# Mutating a minibinder against a Larkinella terrae DUF4287 protein

The binder covers a mostly helical surface on a DUF4287 domain-containing protein from Larkinella terrae. Aromatic rings, methionines and small residues make up much of this patch, with lysines along its edges.

Target sequence: MSFQAYIDNIEKKTGKKPDDFKQLATAKGLLKPGVKAGAIVAWLKEDFDLGHGHAMAIYKVFKDDGLL

Starting minibinder, 93 residues: NNDVPSPAEAFIIAPVLEPVKILLELFGISDYRAFADGKNIIVVLPGGTLRFRQRDGETLDQYEHRVLKPVHKAAKKLKPDADFDLTDTLDNQ

Folding the sequences together gives this model.
């Protein structure tokens, strides 16, 4: 399974694309300096019912896009 | 589900490979191999090889968690200065 297919499955489950998660994270103050990876991953798991793998995938998008 | 799987059903373990790769790459570890061999996920790291056999009746989510926790510990040993750490979320699950 490719990374993009993994991201597509997150959209099937949540109705949200990576850009949607970026906007929501910004609104929650989760993209500020000093915010820990565990806080972002926990937020993704709790608020969107994502597993660890899906939550880490969204976190990786944030990191790869230079938001962290 | 809790049913006994077949190889053609939801218990194919290859999907666990992607979260393993994501985790290692978040630690800045690129010198690895991760692959499925039958019911085993094999993770080859500079410090050694990890093998995880899926158990009878184990869901993919349960298996994923059981694989990710030791891989995370191994990644922290390889990159102790990494600013990525999921101890609070993995050890609390």
């Amino acid at each position: 399974m490719s990374f993009q297919a993994y991201i597509d499955n997150i959209e099937k489950k949540t109705g949200k694309k990576p850009d949607d998660f970026k906007q929501l994270a910004t609104a929650k103050g989760l993209l500020k300096p000093g915010v820990k990876a565990g806080a972002i991953v926990a937020w993704l798991k709790e608020d969107f019912d994502l597993g660890h793998g899906h939550a880490m995938a969204i976190y990786k998008v944030f990191k790869d896009d230079g938001l962290l | 589900n809790n049913d006994v799987p077949s190889p053609a059903e939801a218990f194919i373990i290859a999907p666990v490979l992607e979260p393993v790769k994501i985790l290692l790459e978040l630690f800045g570890i690129s010198d690895y191999r991760a692959f499925a061999d039958g019911k085993n996920i094999i993770v080859v790291l500079p410090g050694g090889t990890l093998r995880f056999r899926q158990r009878d009746g184990e869901t993919l989510d349960q298996y994923e968690h059981r694989v990710l926790k030791p891989v995370h510990k191994a990644a922290k040993k390889l990159k102790p200065d990494a600013d990525f750490d999921l101890t609070d979320t993995l050890d609390n699950q």

The binder's first helix lies across target Phe3, Tyr6, Met56, Tyr59 and Lys60, while its C-terminal stretch reaches target Ala37, Val41, Ala42 and His52. Every structure and every effect on binding described here is computed, not measured. Each mutant is compared with the reference, the best design up to that point, and mutations are always in the binder.

## Leu23Asp and Phe84Leu

Leu23, in helix 1, rests on target Met56, and loop residue Phe84 lies against target Ala37 and Tyr59. Predicted affinity goes sharply down. Asp23 still meets Met56, but Leu84 only grazes its partners. A charge against methionine and the loss of a ring beside tyrosine could both be costly.

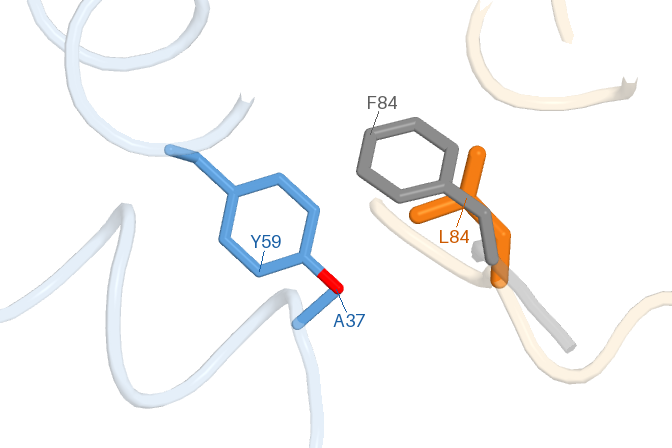
Phe84Leu beside target Ala37 and Tyr59, with the old side chain gray, the new one orange and target residues blue. These views use one predicted model apiece and draw its polar contacts as dashes; the text counts only contacts that most of the models share.

## Leu90Gly and Gln93Glu

Leu90, in helix 3, and the terminal Gln93 both lean on target His52. When these mutations enter the reference, modelled binding declines. Neither new residue holds a steady contact, suggesting that the histidine ring benefits from being covered.

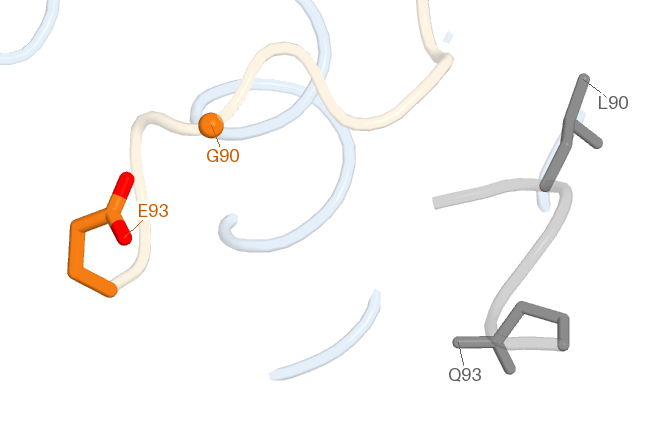
Gln93Glu and Leu90Gly, with the old binder overlaid on the new pose and no target residue close enough to draw.

## Leu90Thr and Gln93Thr

The same two neighbors of target His52 become threonines. This binder is predicted to underperform the reference. Both lose touch with the target, and binder Thr89 loses its backbone hydrogen bond to His52. Threonine may be too short to stand in here.

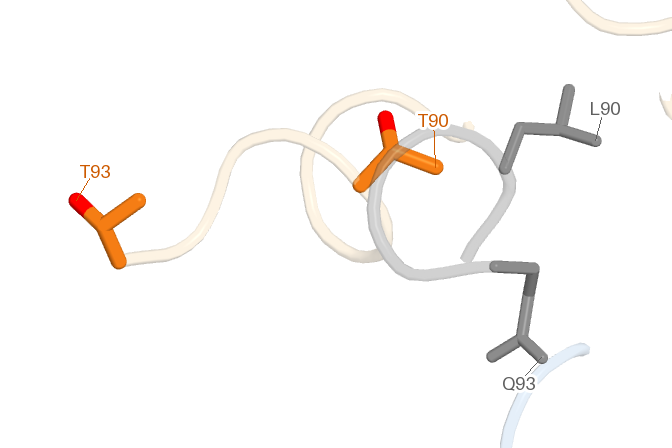
Leu90Thr and Gln93Thr, with the old binder overlaid on the new pose and no target residue within drawing range.

## Asp85Ala and Leu90Asn

Loop residue Asp85 brushes target Ala37 and Gly38, while Leu90 covers target His52. Computed affinity worsens. Neither replacement engages the target, and binder Leu86 leaves target Val41. Asparagine is about leucine's size, so nonpolar character may matter as well as reach.

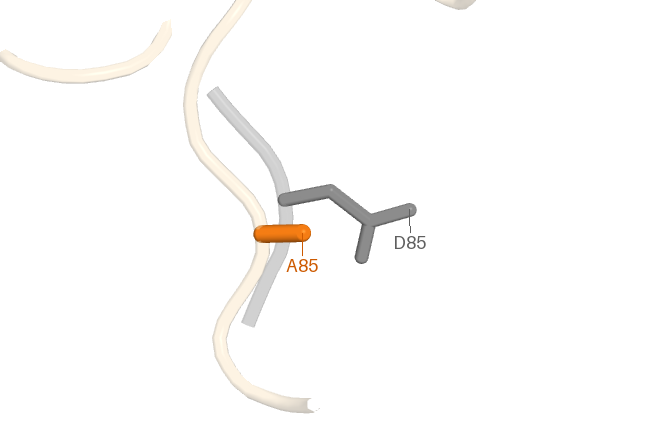
Asp85Ala, with no target residue near enough to show.

## Glu18Met and Thr89Glu

Glu18, in helix 1, lies against target Phe3 and Tyr6. Thr89, in helix 3, touches target Val41 and Ala42 and hydrogen-bonds to His52. Applied to the reference, the pair is predicted to favor binding.

Met18 keeps both aromatic partners and adds target Ser2. Glu89 trades threonine's contacts for packing on target Gly38 and a backbone hydrogen bond with Lys45. Elsewhere, binder Glu64 gains a hydrogen bond to the backbone of target Gly53. Flexible, nonpolar methionine plausibly suits the rings better than a carboxylate does, though either mutation could be responsible. Both are carried forward in the new reference.

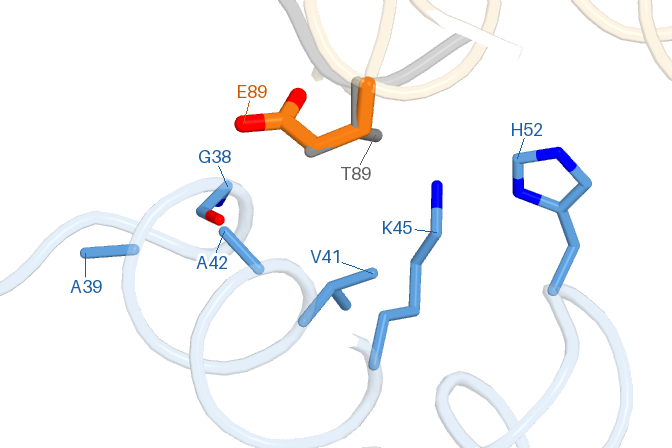
Thr89Glu with target Gly38, Val41, Ala42, Lys45 and His52.

## Leu23Phe and Glu89Asp

Leu23 contacts target Met56, and Glu89 contacts target Gly38 and Lys45. In the model, this variant looks like a much worse binder than the reference. Phe23 stays on Met56, while Asp89 forms a salt bridge with Lys45 and a hydrogen bond to target His52. These attractive contacts do not explain the drop, though the larger ring may fit poorly.

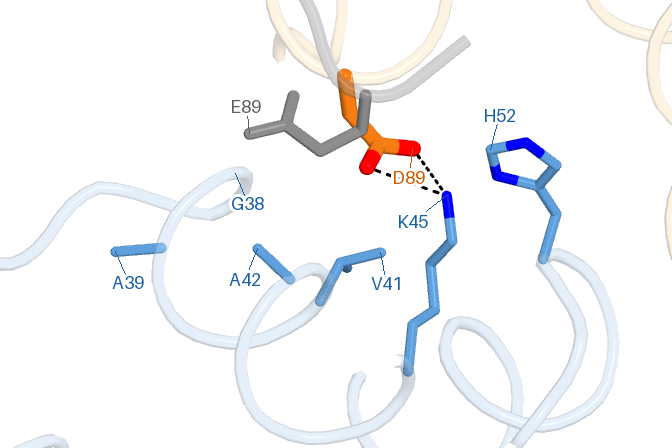
Glu89Asp with target Gly38, Val41, Ala42, Lys45 and His52.

## Asp85Trp and Leu90Gln

Asp85 skims target Gly38, and Leu90 sits on target His52. Expected affinity is far down. Tryptophan hardly reaches the target despite its size, Gln90 makes no lasting contact, and binder Glu89 loses target Gly38 and Lys45. The C-terminal stretch seems less well seated.

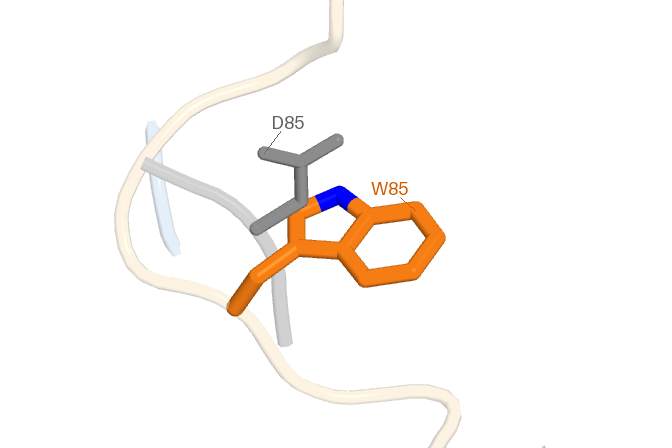
Asp85Trp, with no target residue close enough to draw.

## Met18Ile and Asp85Ser

Met18 spans target Ser2, Phe3 and Tyr6, whereas Asp85 only skims target Gly38. With these mutations introduced, predicted binding declines steeply. Ser85 remains marginal, and Ile18 keeps only Tyr6, which binder Ile22 no longer touches. Being hydrophobic is apparently not enough at position 18, where methionine's unbranched length may matter.

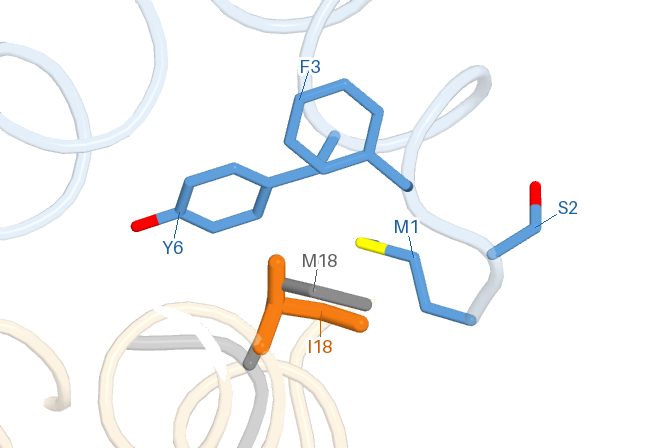
Met18Ile with target Met1, Ser2, Phe3 and Tyr6.

## Ile22Phe and Glu64His

Ile22, in helix 1, nestles among target Phe3, Tyr6, Met56, Ala57 and Lys60. Glu64, in helix 2, hydrogen-bonds to the target backbone at Gly53. The mutant falls far short of the reference in predicted binding. Phe22 keeps the same neighbors, but His64 has no steady partner. The lost bond, crowding by the ring, or both may be responsible.

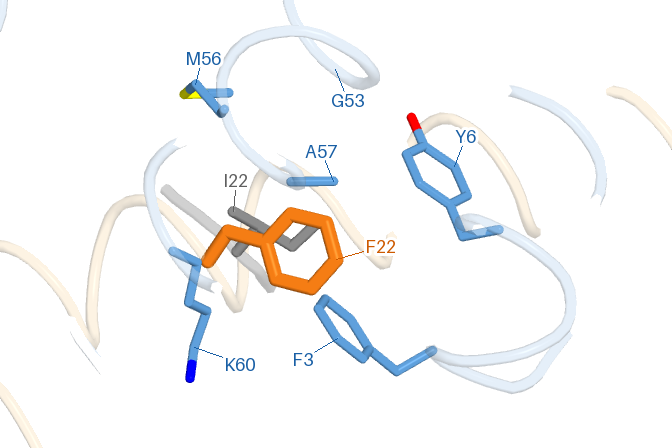
Ile22Phe among target Phe3, Tyr6, Gly53, Met56, Ala57 and Lys60.

## Pro15Thr and Pro70Ala

Pro15, in helix 1, grazes target Tyr6, while Pro70, in helix 2, has no steady target contact. Computed affinity improves. Thr15 only brushes target Met1 and Tyr6, and Ala70 stays out of the interface, so direct contacts do not explain the gain. Proline lacks the amide hydrogen used in helical hydrogen bonds, and replacing it may let the helices settle better. Both mutations join the reference.

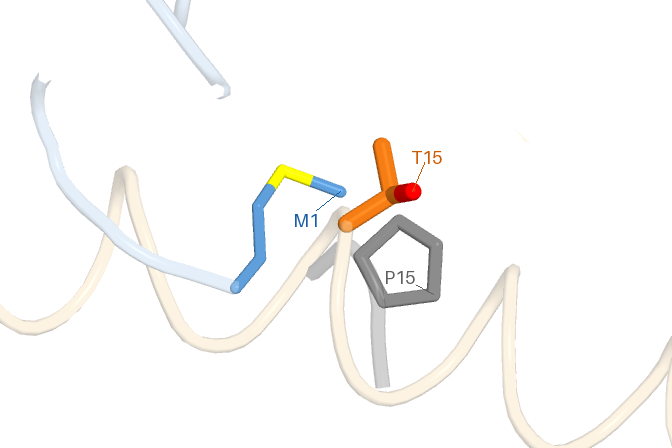
Pro15Thr near target Met1.

## Pro19Tyr and Leu26Tyr

In helix 1, Pro19 fits against target Tyr6 and Gly53, and Leu26 against target Tyr59 and Lys60. The two tyrosines are predicted to strongly disfavor binding. The model cannot place this binder with confidence, so its contacts are unknown. The rings may simply be too bulky for this face.

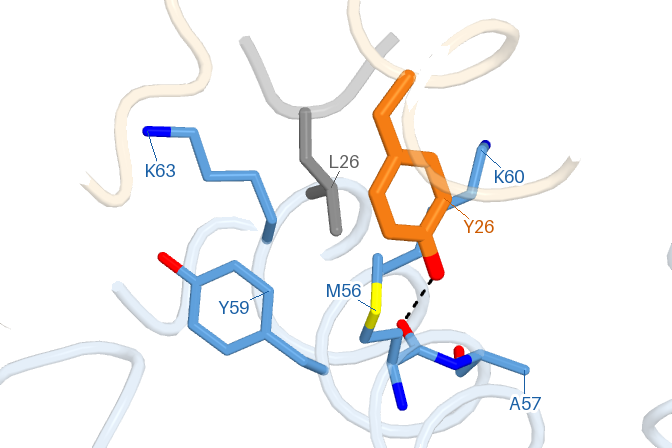
Leu26Tyr, in an uncertain pose, with target Met56, Ala57, Tyr59, Lys60 and Lys63.

## Leu23Ile and Glu64Asp

Leu23 touches target Met56, and Glu64 bonds to the backbone of target Gly53. This variant looks like a weaker binder in the prediction. Ile23 retains Met56, but Asp64 loses the hydrogen bond. Aspartate keeps the charge but is one carbon shorter, which suggests that reach matters.

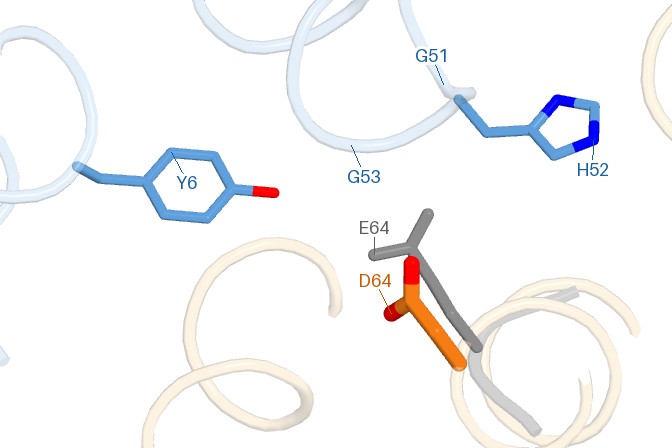
Glu64Asp with target Tyr6, Gly51, His52 and Gly53.

## Leu23Ile and Leu86Tyr

Leu23 and loop residue Leu86 share target Met56, and Leu86 also touches target Val41. Modelled affinity is sharply down. Ile23 holds its contact, while Tyr86 exchanges Val41 for target His52, and binder Glu89 loses target Gly38 and Lys45. Tyrosine may not fit where leucine does and so disturb the adjoining helix.

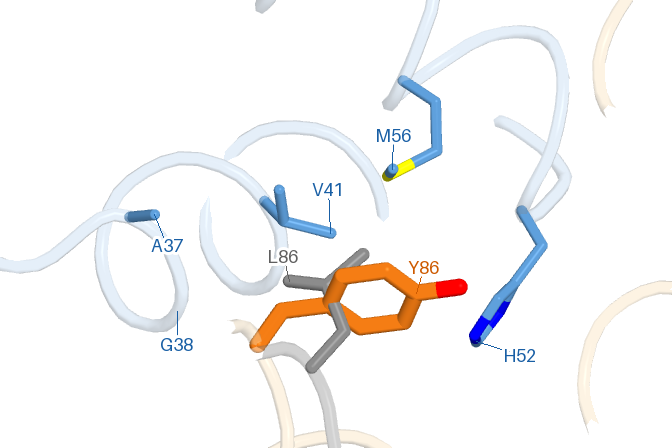
Leu86Tyr with target Ala37, Gly38, Val41, His52 and Met56.

## Glu89Arg and Leu90Arg

In this reference, Glu89 lies on target Gly38, Val41 and Ala42 and makes its backbone hydrogen bond with Lys45. Leu90 covers target His52. With both arginines introduced, expected binding declines. Arg89 gains a salt bridge with target Glu46 but loses Val41 and Lys45. Arg90 leaves His52 for target Lys36, where a backbone hydrogen bond comes with like charges close together. The new contacts apparently fail to repay those lost.

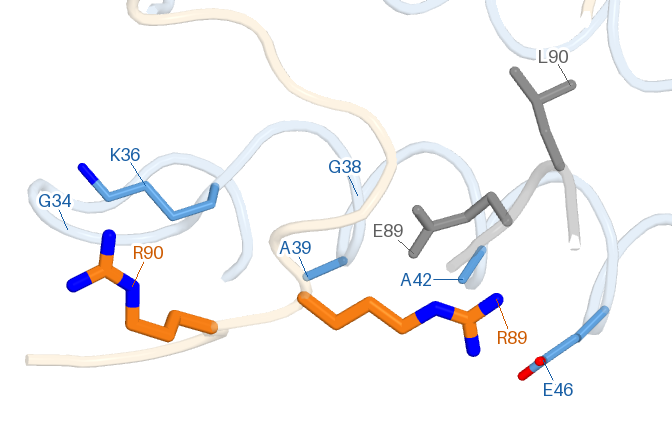
Glu89Arg and Leu90Arg with target Lys36, Gly38, Ala42 and Glu46, the old binder overlaid on the new pose.

## Leu23Val and Leu86Glu

Both leucines contact target Met56, with Leu86 also on target Val41. The binder bearing these mutations is predicted to underperform the reference. Both new residues keep Met56, but Glu86 gives up Val41 and hydrogen-bonds to target His52. As with tyrosine, turning toward the histidine seems a poor substitute for leucine's nonpolar fit, although Val23 may contribute.

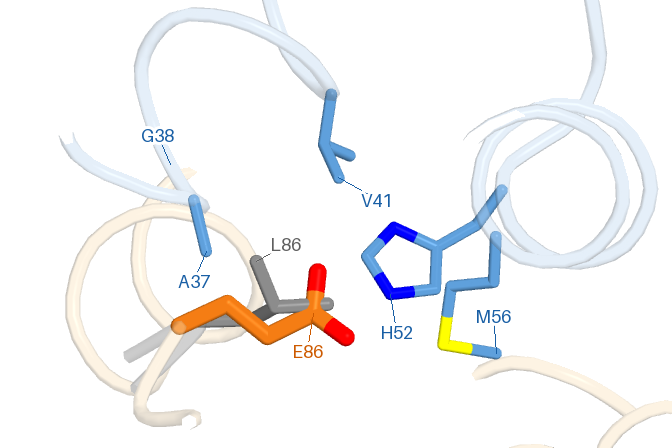
Leu86Glu with target Ala37, Gly38, Val41, His52 and Met56.

## Ala14Glu and Asn92Lys

Ala14, in helix 1, just reaches target Met1, and loop residue Asn92 has no stable partner. Predicted affinity is about the same, so the reference is unchanged. Glu14 hydrogen-bonds to the Met1 backbone and Lys92 grazes target Glu46, while binder Glu89 loses target Val41 and Lys45. The peripheral gains may be worth little, or be offset by those losses.

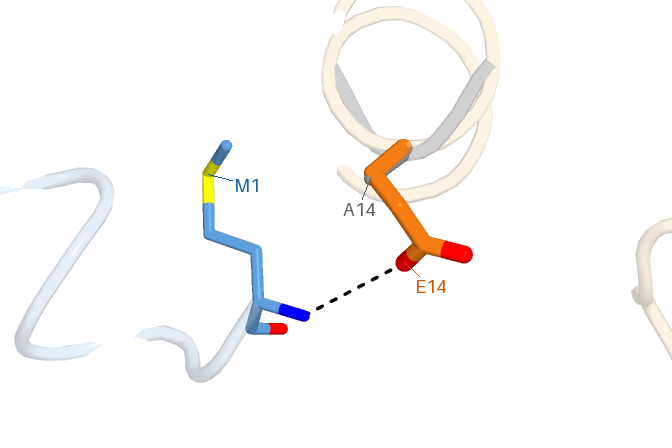
Ala14Glu beside target Met1.

## His65Asp and Glu89Asp

His65, in helix 2, rests against target His52, and Glu89 contacts target Gly38, Val41, Ala42 and Lys45. Applied to the reference, these mutations disfavor binding in the model. Both aspartates hydrogen-bond to His52, and Asp89 again forms a salt bridge with Lys45. Polar bonds must pay for displacing water, and here may be worth less than the packing they replace.

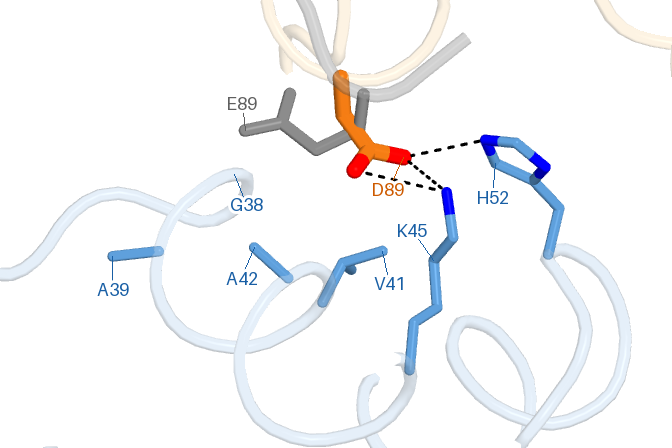
Glu89Asp alongside target Gly38, Val41, Ala42, Lys45 and His52.

## Leu26Glu and Leu68Val

Leu26 lies on target Tyr59 and Lys60, and Leu68, in helix 2, on target Met56. This variant is predicted to be a much poorer binder. Glu26 hydrogen-bonds to Tyr59 and forms a salt bridge with target Lys63, but leaves Lys60. Val68 scarcely reaches Met56, and binder Pro19 and Ile22 lose target Tyr6. Thinner hydrophobic packing probably outweighs the new bonds.

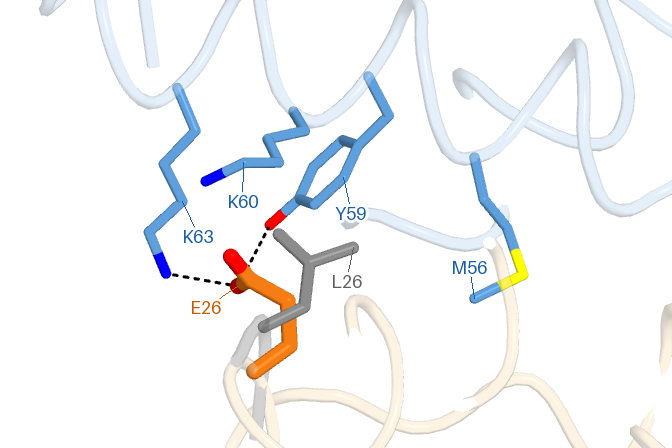
Leu26Glu with target Met56, Tyr59, Lys60 and Lys63.

## Leu68Lys and Asn92Glu

Leu68 contacts target Met56, while Asn92 has no steady partner. Computed affinity goes far down. Glu92 remains free, and Lys68 leaves Met56 to hydrogen-bond with target His52. Binder Met18 also loses target Ser2 and Phe3. As with valine, reduced cover over Met56 is a plausible cause.

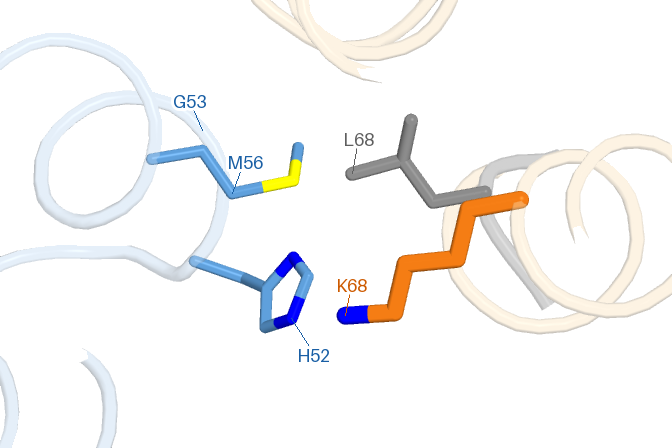
Leu68Lys with target His52, Gly53 and Met56.

## What the predictions favor

The best design carries Pro15Thr, Glu18Met, Pro70Ala and Thr89Glu. It is predicted to bind far better than the starting binder, with a confidently modelled interface.

Final sequence: NNDVPSPAEAFIIATVLMPVKILLELFGISDYRAFADGKNIIVVLPGGTLRFRQRDGETLDQYEHRVLKAVHKAAKKLKPDADFDLTDELDNQ

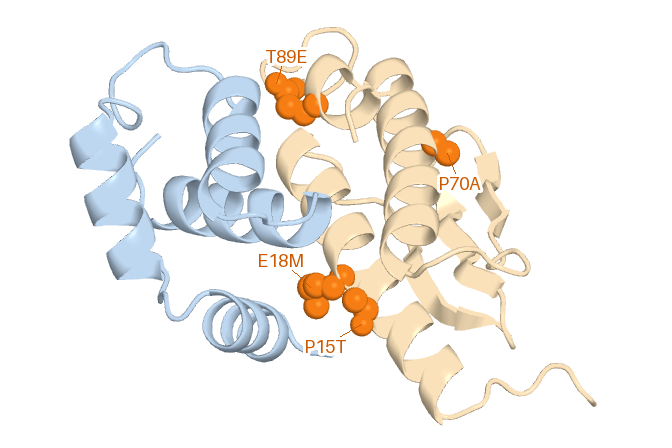
The final complex, with the target pale blue, the binder pale orange and side chains that differ from the start as orange spheres.

Because mutations come in pairs, preferences at single positions are inferences. The predictions favor a close-fitting nonpolar core. Binder Ile22, Leu23, Leu68 and Leu86 surround target Met56, while Leu26 and Phe84 meet target Tyr59. Long, flexible Met18 and compact Pro19 cover the aromatic patch at target Phe3 and Tyr6, and Leu90 and His65 cover target His52.

At the polar positions, length appears to count. Binder Glu64 reaches the backbone of target Gly53, and Glu89 lies along target Gly38, Val41 and Ala42. Replacing the helical prolines at binder positions 15 and 70 is favored as a pair, despite adding little contact.

The predictions argue against larger aromatic rings at binder positions 19, 22, 23, 26 and 86, against shortening either glutamate, and against small or polar residues at position 90. Above all, they discourage trading nonpolar packing for an extra salt bridge or hydrogen bond.